Side-chain replacements in a minibinder against trigger factor

Our target was the FKBP-type prolyl isomerase domain of trigger factor, a ribosome-associated chaperone, from Rhodospirillum centenum. The site was a patch of aromatic and aliphatic side chains, bordered by loops that offered backbone groups and polar side chains.

The target sequence was: GDIVVIDFDGSVDGEKRPGMKGEDHELELGSGSFIPGFEDQLVGAAKGEHRTVTVTFPENYHAAELSGKEAVFEVDVKDIRVPKAA

We began with this three-helix binder of 75 residues: SRIQNQALFIIMTMANIPPEEFSDRLNRMFNRFMELFARVERRGGTRAQYRELDRIATDLLRDLDRIKREIRRRQ

The two are predicted to dock like this:
Amino acid sequence: GDIVVIDFDGSVDGEKRPGMKGEDHELELGSGSFIPGFEDQLVGAAKGEHRTVTVTFPENYHAAELSGKEAVFEVDVKDIRVPKAA
Amino acid sequence: SRIQNQALFIIMTMANIPPEEFSDRLNRMFNRFMELFARVERRGGTRAQYRELDRIATDLLRDLDRIKREIRRRQ
């Protein structure tokens, strides 16, 4: 799929945590690299669009403070790159 | 920054893998990475700390990719 270039800022229980903020991250939609539900919520986004993405970390996740928690990401779509199809 | 993107990728990739697939060694590397990363992000880091972060992240990402391939082969 398409590659989105995003800025993101995530929080858990209303609190910011290290490792949940970044800029100019390239993510290929459909790659399966990110937590389920994250990529789906960016399908169809336009360049310049802001989306609030909500995902749930699995229970028994290694970081106990995230285990079973909902995380809310504020995502800004900076660019959309379409791979050239044959 | 590169280290921020690596941290996110690690966090999100691990959330996409069943916890049973992770060894104790991998869990310790993750904890070490996040502890050092939080310290560096808050106060800045030395060149040695950034090299250590990059080394640990590289090992984590390689192991995670191997685990993902093994899971796909079982399907």
């Amino acid at each position: 799929g398409d590659i989105v270039v995003i800025d993101f800022d995530g929080s858990v229980d209303g609190e910011k945590r290290p490792g949940m903020k970044g800029e100019d991250h390239e993510l290929e939609l459909g790659s399966g690299s990110f937590i389920p539900g994250f990529e789906d919520q960016l399908v169809g986004a336009a360049k310049g669009e802001h989306r609030t993405v909500t995902v749930t970390f699995p229970e028994n996740y290694h970081a106990a403070e995230l285990s079973g928690k909902e995380a809310v990401f504020e995502v800004d779509v900076k660019d959309i790159r379409v791979p050239k199809a044959a | 920054s590169r280290i921020q993107n690596q941290a996110l990728f690690i966090i999100m990739t691990m959330a996409n893998i069943p916890p049973e697939e992770f060894s104790d060694r991998l869990n310790r590397m993750f904890n070490r990475f996040m502890e050092l990363f939080a310290r560096v992000e808050r106060r800045g880091g030395t060149r040695a700390q950034y090299r250590e972060l990059d080394r640990i992240a590289t090992d984590l990402l390689r192991d995670l990719d191997r685990i993902k391939r093994e899971i796909r082969r079982r399907q």

Every structure here was a computed model of target and binder together, and every binding outcome was predicted from such models rather than measured.

At the start, the binder's first helix lay across the target's Phe8, His25, Phe34, Ile35, Phe38, Phe57 and Phe73, while its second helix reached the target loops bearing Pro18 and His62. Each candidate was made from the best design so far, which we'll call the current lead, and was compared with it.

1. The Glu41→Tyr and Lys68→Asn variant showed essentially unchanged predicted binding. On the second helix, Tyr41 rested against target Pro18, which the glutamate had only grazed. On the third, Asn68 gave up the lysine's faint contact with target Ser33. Elsewhere, binder Phe30 reached target Tyr61, and binder Arg72 hydrogen-bonded to the backbone of target Ser31. These added contacts brought no clear benefit, and the starting design remained the lead.

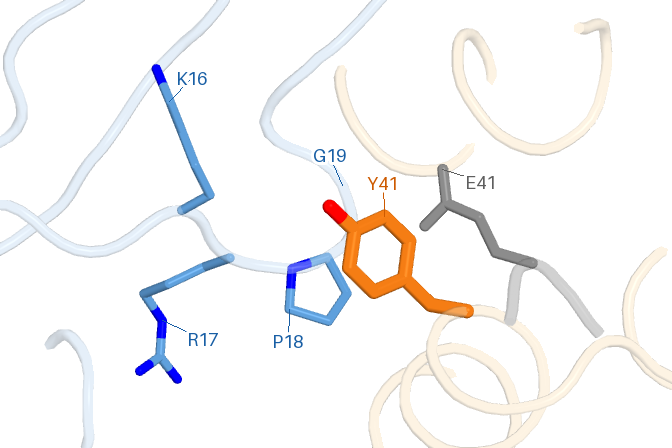
Glu41→Tyr is shown near target Arg17, Pro18 and Gly19, with the old side chain gray, the new one orange and target residues blue. The close-ups each come from a single predicted structure, whose polar contacts are dashed; the description keeps to bonds found in a majority of the models.

2. For the Asn5→Ile and Phe22→His variant, binding was expected to be weaker than the current lead's. Asn5, early in the first helix, had hydrogen-bonded to target His25, whereas binder Phe22 sat in a loop without a lasting target contact. The candidate could not be placed reliably on the target. An isoleucine side chain cannot make that hydrogen bond, which offered a plausible explanation, although the loop replacement may also have mattered.

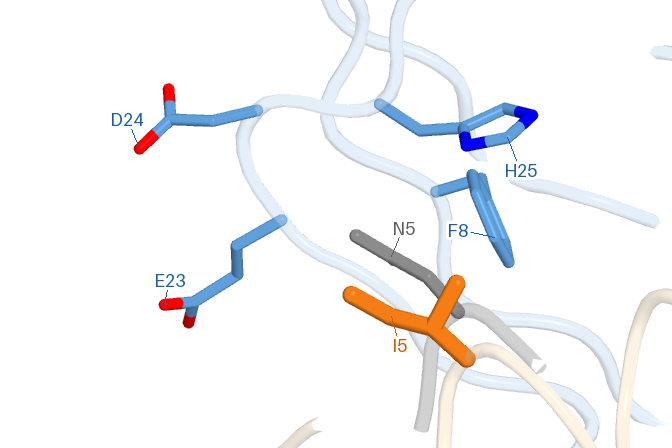
Asn5→Ile is shown with target Phe8, Glu23, Asp24 and His25.

3. What was modeled in this case was Met12→Gln, Pro19→Asp and Phe22→Leu, and the combination appeared to impair binding. Binder Met12 had nestled among target Phe34, Ile35, Phe38 and Phe73. In the binder's loop, Pro19 had leaned on target Asn60, while Phe22 had no regular partner. No dependable arrangement emerged for the candidate, but burying a polar amide among hydrophobic side chains was a likely cost.

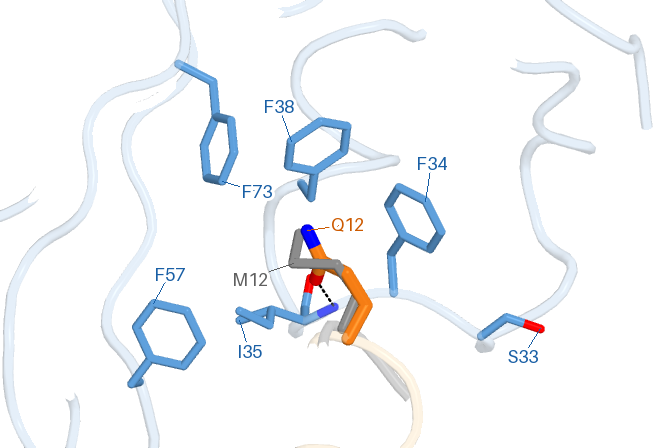
Met12→Gln is shown among target Phe34, Ile35, Phe38, Phe57 and Phe73.

4. Following Phe9→Pro and Glu41→Gln, the binder was predicted to bind far less tightly. Binder Phe9 had covered target Ser33 and Phe34, while Glu41 had only brushed target Pro18. The model left the new contacts uncertain. Proline lacks the backbone hydrogen that a helix needs, so it may have distorted the helix that supplied most of the interface.

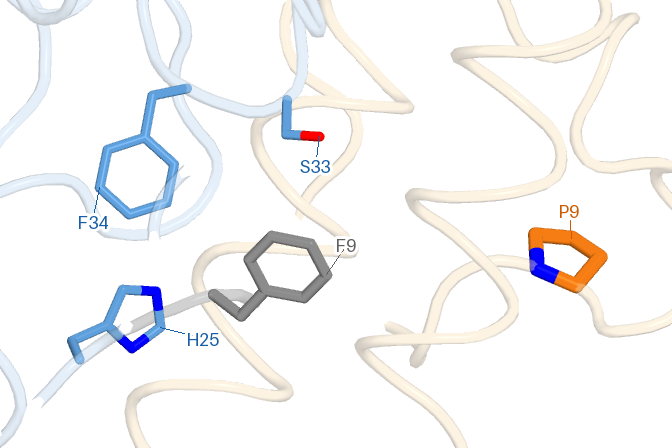
Phe9→Pro is laid onto the earlier design's pose, beside target His25, Ser33 and Phe34.

5. Under Asn16→Asp and Phe30→Arg, the predicted interface became weaker. Binder Asn16 had hydrogen-bonded to the backbone of target Gly32 and touched target Phe34 and Pro36. Binder Phe30 had lain against target His62 and Ala63. With no trustworthy placement to inspect, we could only infer that a new charge was poorly accommodated at one or both positions.

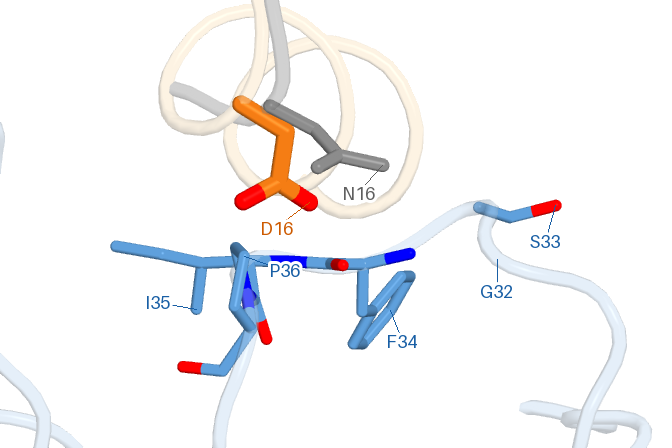
Asn16→Asp is overlaid on the earlier design's pose, near target Gly32, Phe34 and Pro36.

6. The Pro19→Ile and Glu41→Pro variant showed greatly reduced predicted binding. It removed a proline from the binder's loop, where it had met target Asn60, and put one into the second helix, near target Pro18. The complex did not settle into a convincing arrangement. A loosened loop, a disrupted helix or both could have been responsible.

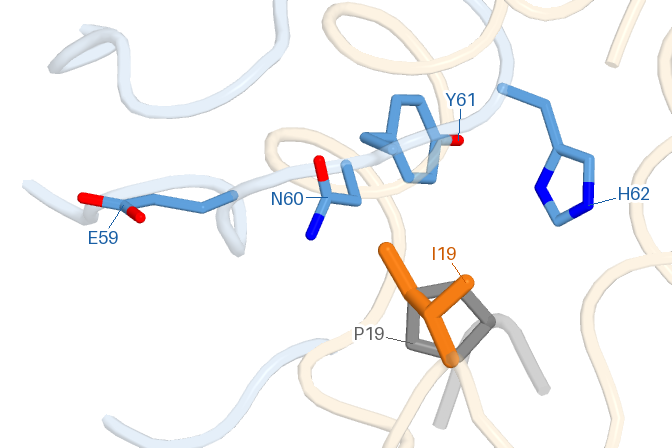
Pro19→Ile is laid onto the earlier design's pose, beside target Glu59, Asn60, Tyr61 and His62.

7. For the Met12→Leu and Lys68→Thr variant, expected binding was on par with the current lead's. Leu12 kept the methionine's hydrophobic partners, added target Phe57 and made a backbone-to-backbone hydrogen bond with target Ile35. Meanwhile, binder Leu8 lost contact with target Phe34, and Thr68 had no persistent partner. The pocket seemed to tolerate another hydrophobic side chain of similar size, but neither replacement was carried forward.

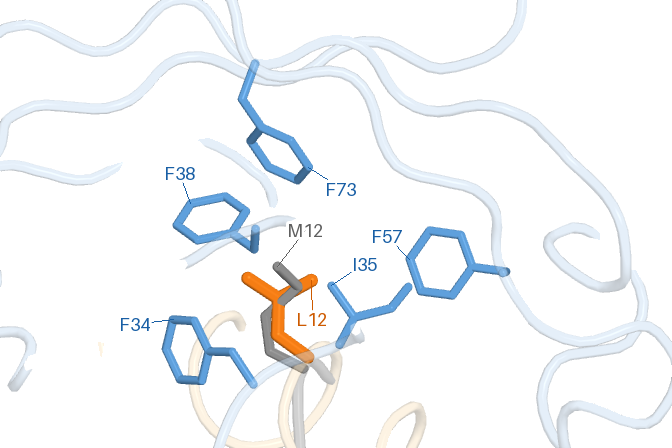
Met12→Leu is shown among target Phe34, Ile35, Phe38, Phe57 and Phe73.

8. Here the modeled replacements were Asn16→Leu and Phe37→His, and they appeared to impair binding severely. Leucine could not reproduce the asparagine's hydrogen bond to target Gly32, and histidine put a smaller, more polar ring where binder Phe37 had covered target Pro18 and Gly19. The candidate's position on the target was unresolved, and this comparison alone could not divide the blame.

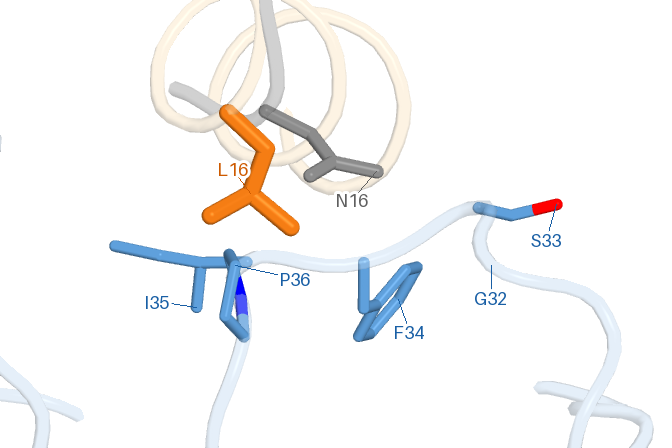
Asn16→Leu is overlaid on the earlier design's pose, along target Gly32 through Pro36.

9. Following Phe22→Ile and Met34→Ser, the binder was expected to hold the target much less tightly. The contacts did not explain this well: binder Phe22 had no stable target contact, binder Met34 only skimmed target Pro18, and the candidate had no reliable placement. Perhaps these side chains supported the binder's own fold, with a small, polar serine a poor substitute in the second helix.

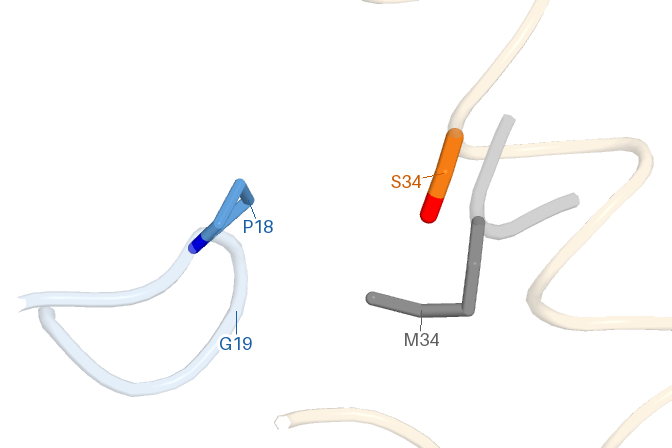
Met34→Ser is laid onto the earlier design's pose, next to target Pro18 and Gly19.

10. Under Leu8→Phe and Asn16→Leu, the computed interface became much stronger. The binder's new Phe8 kept the leucine's contacts with target Phe8, His25 and Phe34 and extended to target Phe38 and Phe73, suggesting a better-filled aromatic pocket. Leu16 lost the hydrogen bond to target Gly32 but lay against target Ser33, Phe34 and Pro36. Binder Ile11 gained target Met20, and binder Ala15 traded target Phe57 for Pro58. This candidate became the current lead. Since it contained Leu16, suspicion for candidate 8 shifted toward Phe37→His.

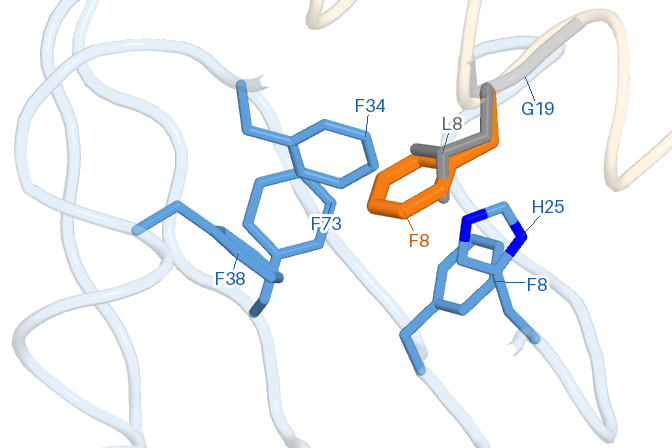
The binder's Leu8→Phe is shown among target Phe8, His25, Phe34, Phe38 and Phe73.

11. The Phe8→Leu and Asn27→His variant showed reduced binding in the prediction. Back at leucine, binder position 8 no longer reached target Phe38, and binder Ile11 lost target Met20. On the second helix, His27 only grazed target His62, as the asparagine had. That pointed to the missing aromatic ring as the likelier cause, and the current lead kept its phenylalanine.

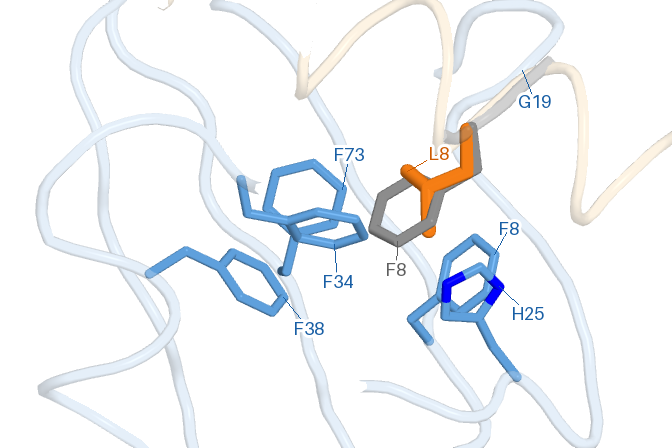
The binder's Phe8→Leu is shown with target Phe8, His25, Phe34, Phe38 and Phe73.

12. For the Phe9→Lys, Asn31→Asp and Lys68→Gln variant, binding was expected to be stronger than the current lead's. On the second helix, Asp31 pressed against target His62 and hydrogen-bonded to it, where asparagine had hardly made contact. A carboxylate is a good acceptor for a histidine ring's hydrogen, so this may have outweighed binder Met14 and Phe22 leaving that residue. Lys9 gave up the phenylalanine's packing and merely brushed target His25 and Phe34, while Gln68 skimmed target Gly32 and Ser33. All three replacements passed into the new lead.

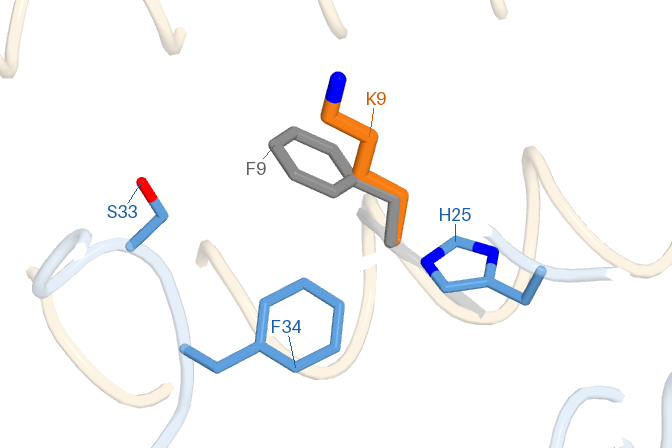
Phe9→Lys is shown beside target His25, Ser33 and Phe34.

13. What was modeled next was Leu16→Tyr with Asn27→Glu, and the pair appeared to leave binding about the same. Leu16 had been touching target Ser33 and Pro36; tyrosine instead lay along target Gly32, Ser33 and Phe34 and hydrogen-bonded to the Gly32 backbone. Glu27 maintained contact with target His62, and binder Gln68 gained a hydrogen bond to the backbone of target Ser33. The new bonds may only have repaid the cost of displacing water. The current lead stayed as it was.

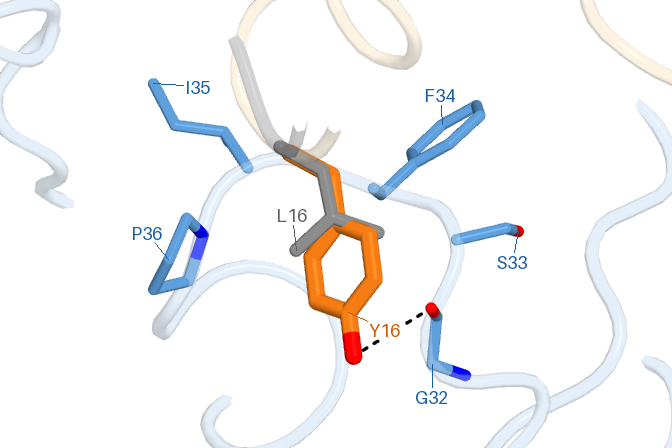
Leu16→Tyr is shown along target Gly32 through Pro36.

14. Following Asn5→Asp and Arg72→Leu, the binder was predicted to bind less tightly. In the current lead, Asn5 hydrogen-bonded to the backbone of target Glu23. Aspartate bonded instead to target His25, which both side chains touched. On the third helix, Leu72 lost the arginine's light contacts with target Ser31, Gly32 and Ser33. Each replacement removed a hydrogen-bond donor and made the binder more negative, possibly a drawback against this acidic target.

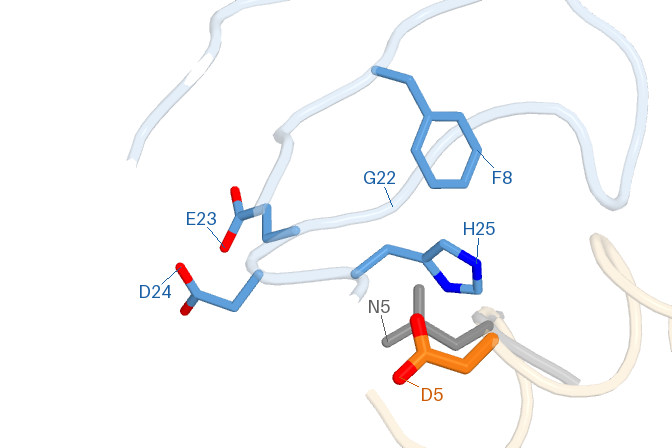
Asn5→Asp is shown near target Glu23, Asp24 and His25.

15. Under Lys9→Ile and Asp31→Leu, the modeled interface became far weaker. Ile9 sat more closely against target His25 and Phe34 than lysine had, but Leu31 lost the hydrogen bond to target His62 and scarcely reached it. Binder Asn5 also slipped off target His25. New contacts from binder Met14 and Phe22 to target His62, and from binder Phe30 to target Tyr61, did not compensate. The likeliest reading was that extra hydrophobic contact could not replace the aspartate's polar pairing.

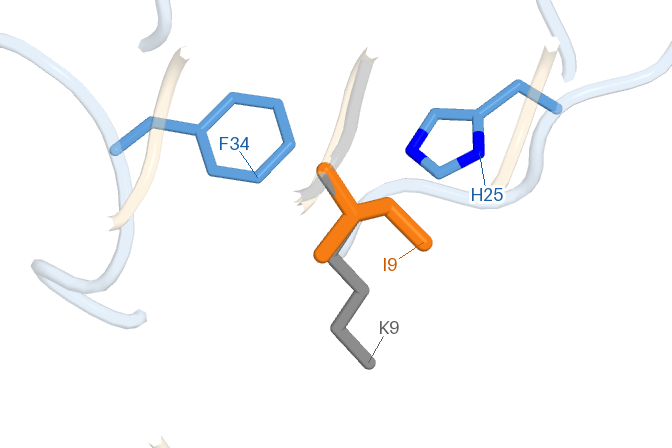
Lys9→Ile is shown beside target His25 and Phe34.

16. The Leu16→Ala and Asn27→Leu variant showed improved predicted binding. Ala16 tucked against target Phe34, in place of the leucine's contacts with target Ser33 and Pro36, and Leu27 kept the contact with target His62. Binder Gln68 now rested on target Ser33 and hydrogen-bonded to its backbone, and binder Arg72 also bonded to that serine. The smaller alanine may have let the third helix approach, although Leu27, a better helix former than asparagine, could have contributed. Both replacements entered the current lead.

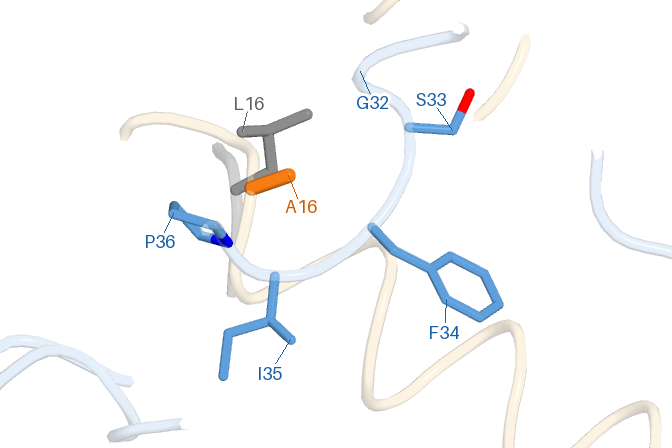
Leu16→Ala is shown near target Ser33, Phe34 and Pro36.

17. For the Ala16→Gly and Arg69→Glu variant, expected binding was weaker than the current lead's. Gly16 made only glancing contact with target Phe34, Ile35 and Pro36. Binder Ala15 lost target Pro58, and binder Arg72 lost its hydrogen bonds to target Ser33 and the Ser31 backbone. Glycine may have loosened the end of the first helix. Binder position 69 had no lasting target contact in either form, but its charge reversal could have acted indirectly.

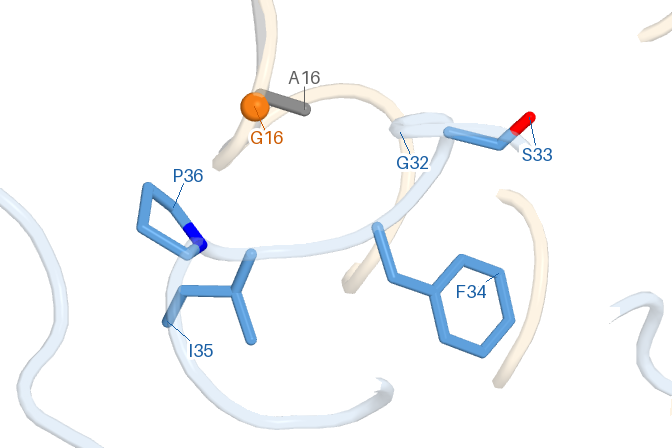
Ala16→Gly is shown near target Phe34, Ile35 and Pro36.

18. This time the model contained Asn5→Thr, Phe30→Trp and Phe37→Gln, and together they appeared to impair binding greatly. Thr5 lost the hydrogen bond to target Glu23 and hardly met target His25. Trp30 kept target His62 but lost Ala63, and Gln37 only skimmed target Pro18 and Gly19, which phenylalanine had covered. Binder Ile11 and Ala15 also parted from target Met20 and Pro58, respectively. The fit seemed to loosen at several edges, so no single replacement could be blamed.

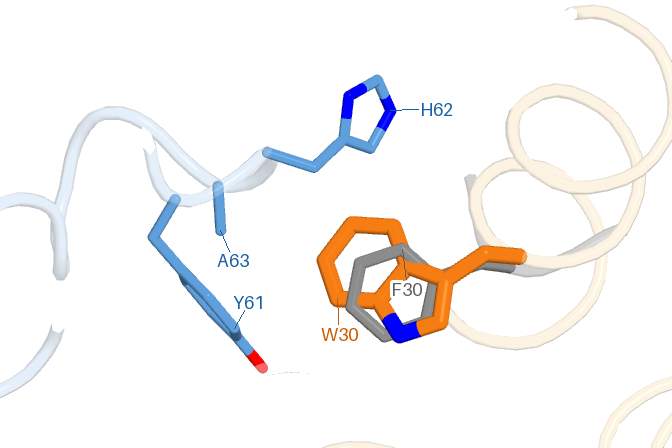
Phe30→Trp is shown beside target Tyr61, His62 and Ala63.

19. Following Met14→Leu and Asp31→Tyr, the binder was predicted to bind much less tightly. On the first helix, Leu14 kept target Tyr61 and added His62, which binder Phe22 also regained. Tyr31 still touched target His62, but its hydrogen bond went to the backbone rather than the ring. As with candidate 15, losing the carboxylate's pairing with that ring was a plausible cause, and the current lead stood.

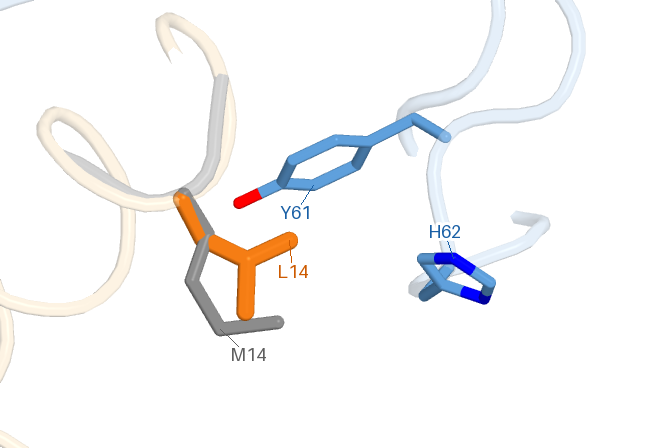
Met14→Leu is shown beside target Tyr61 and His62.

The best design overall was candidate 16, with this sequence: SRIQNQAFKIIMTMAAIPPEEFSDRLLRMFDRFMELFARVERRGGTRAQYRELDRIATDLLRDLDRIQREIRRRQ

Relative to the start, it carried Leu8→Phe, Phe9→Lys, Asn16→Ala, Asn27→Leu, Asn31→Asp and Lys68→Gln. Its predicted binding was far better, and its interface was modeled with confidence.

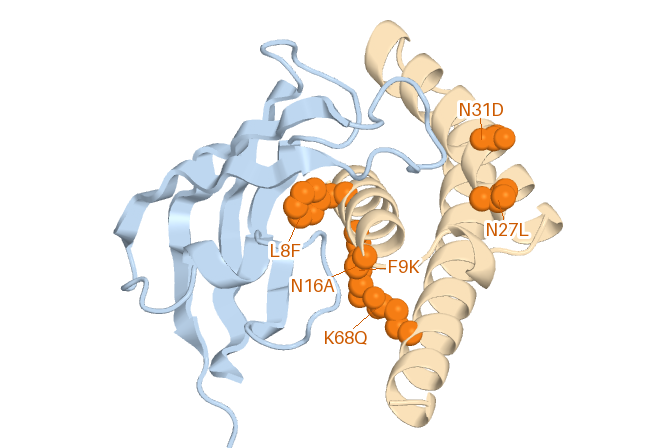
The whole final complex is shown with the target pale blue, the binder pale orange and the side chains that differ from the start as orange spheres.

So what did this target want from a binder? Replacements always came in groups, so each positional preference remained an inference. At the center, the predictions favored a hydrophobic face on the first helix: an aromatic ring at binder position 8 reaching target Phe38 and Phe73, methionine or leucine at position 12, and binder Ile11 and Ala15 alongside. At binder position 16 they favored alanine, in company with Leu27, although leucine and tyrosine were accommodated.

Around that center, they favored aspartate at binder position 31 to pair with target His62, and phenylalanines at binder positions 30 and 37 to cover the target's His62 and Pro18 loops. Polar side chains suited the rim, with binder Asn5 bonding to the backbone of target Glu23, and binder Gln68 and Arg72 engaging the loop around target Ser33. Binder position 9 did not need to be hydrophobic.

The predictions disfavored candidates with proline inside a helix, glycine at position 16, polar replacements at positions 12, 30, 34 or 37, or the loss of Asn5. They also strongly disfavored those that exchanged Asp31 for a bulkier, uncharged side chain, even when other contacts formed nearby.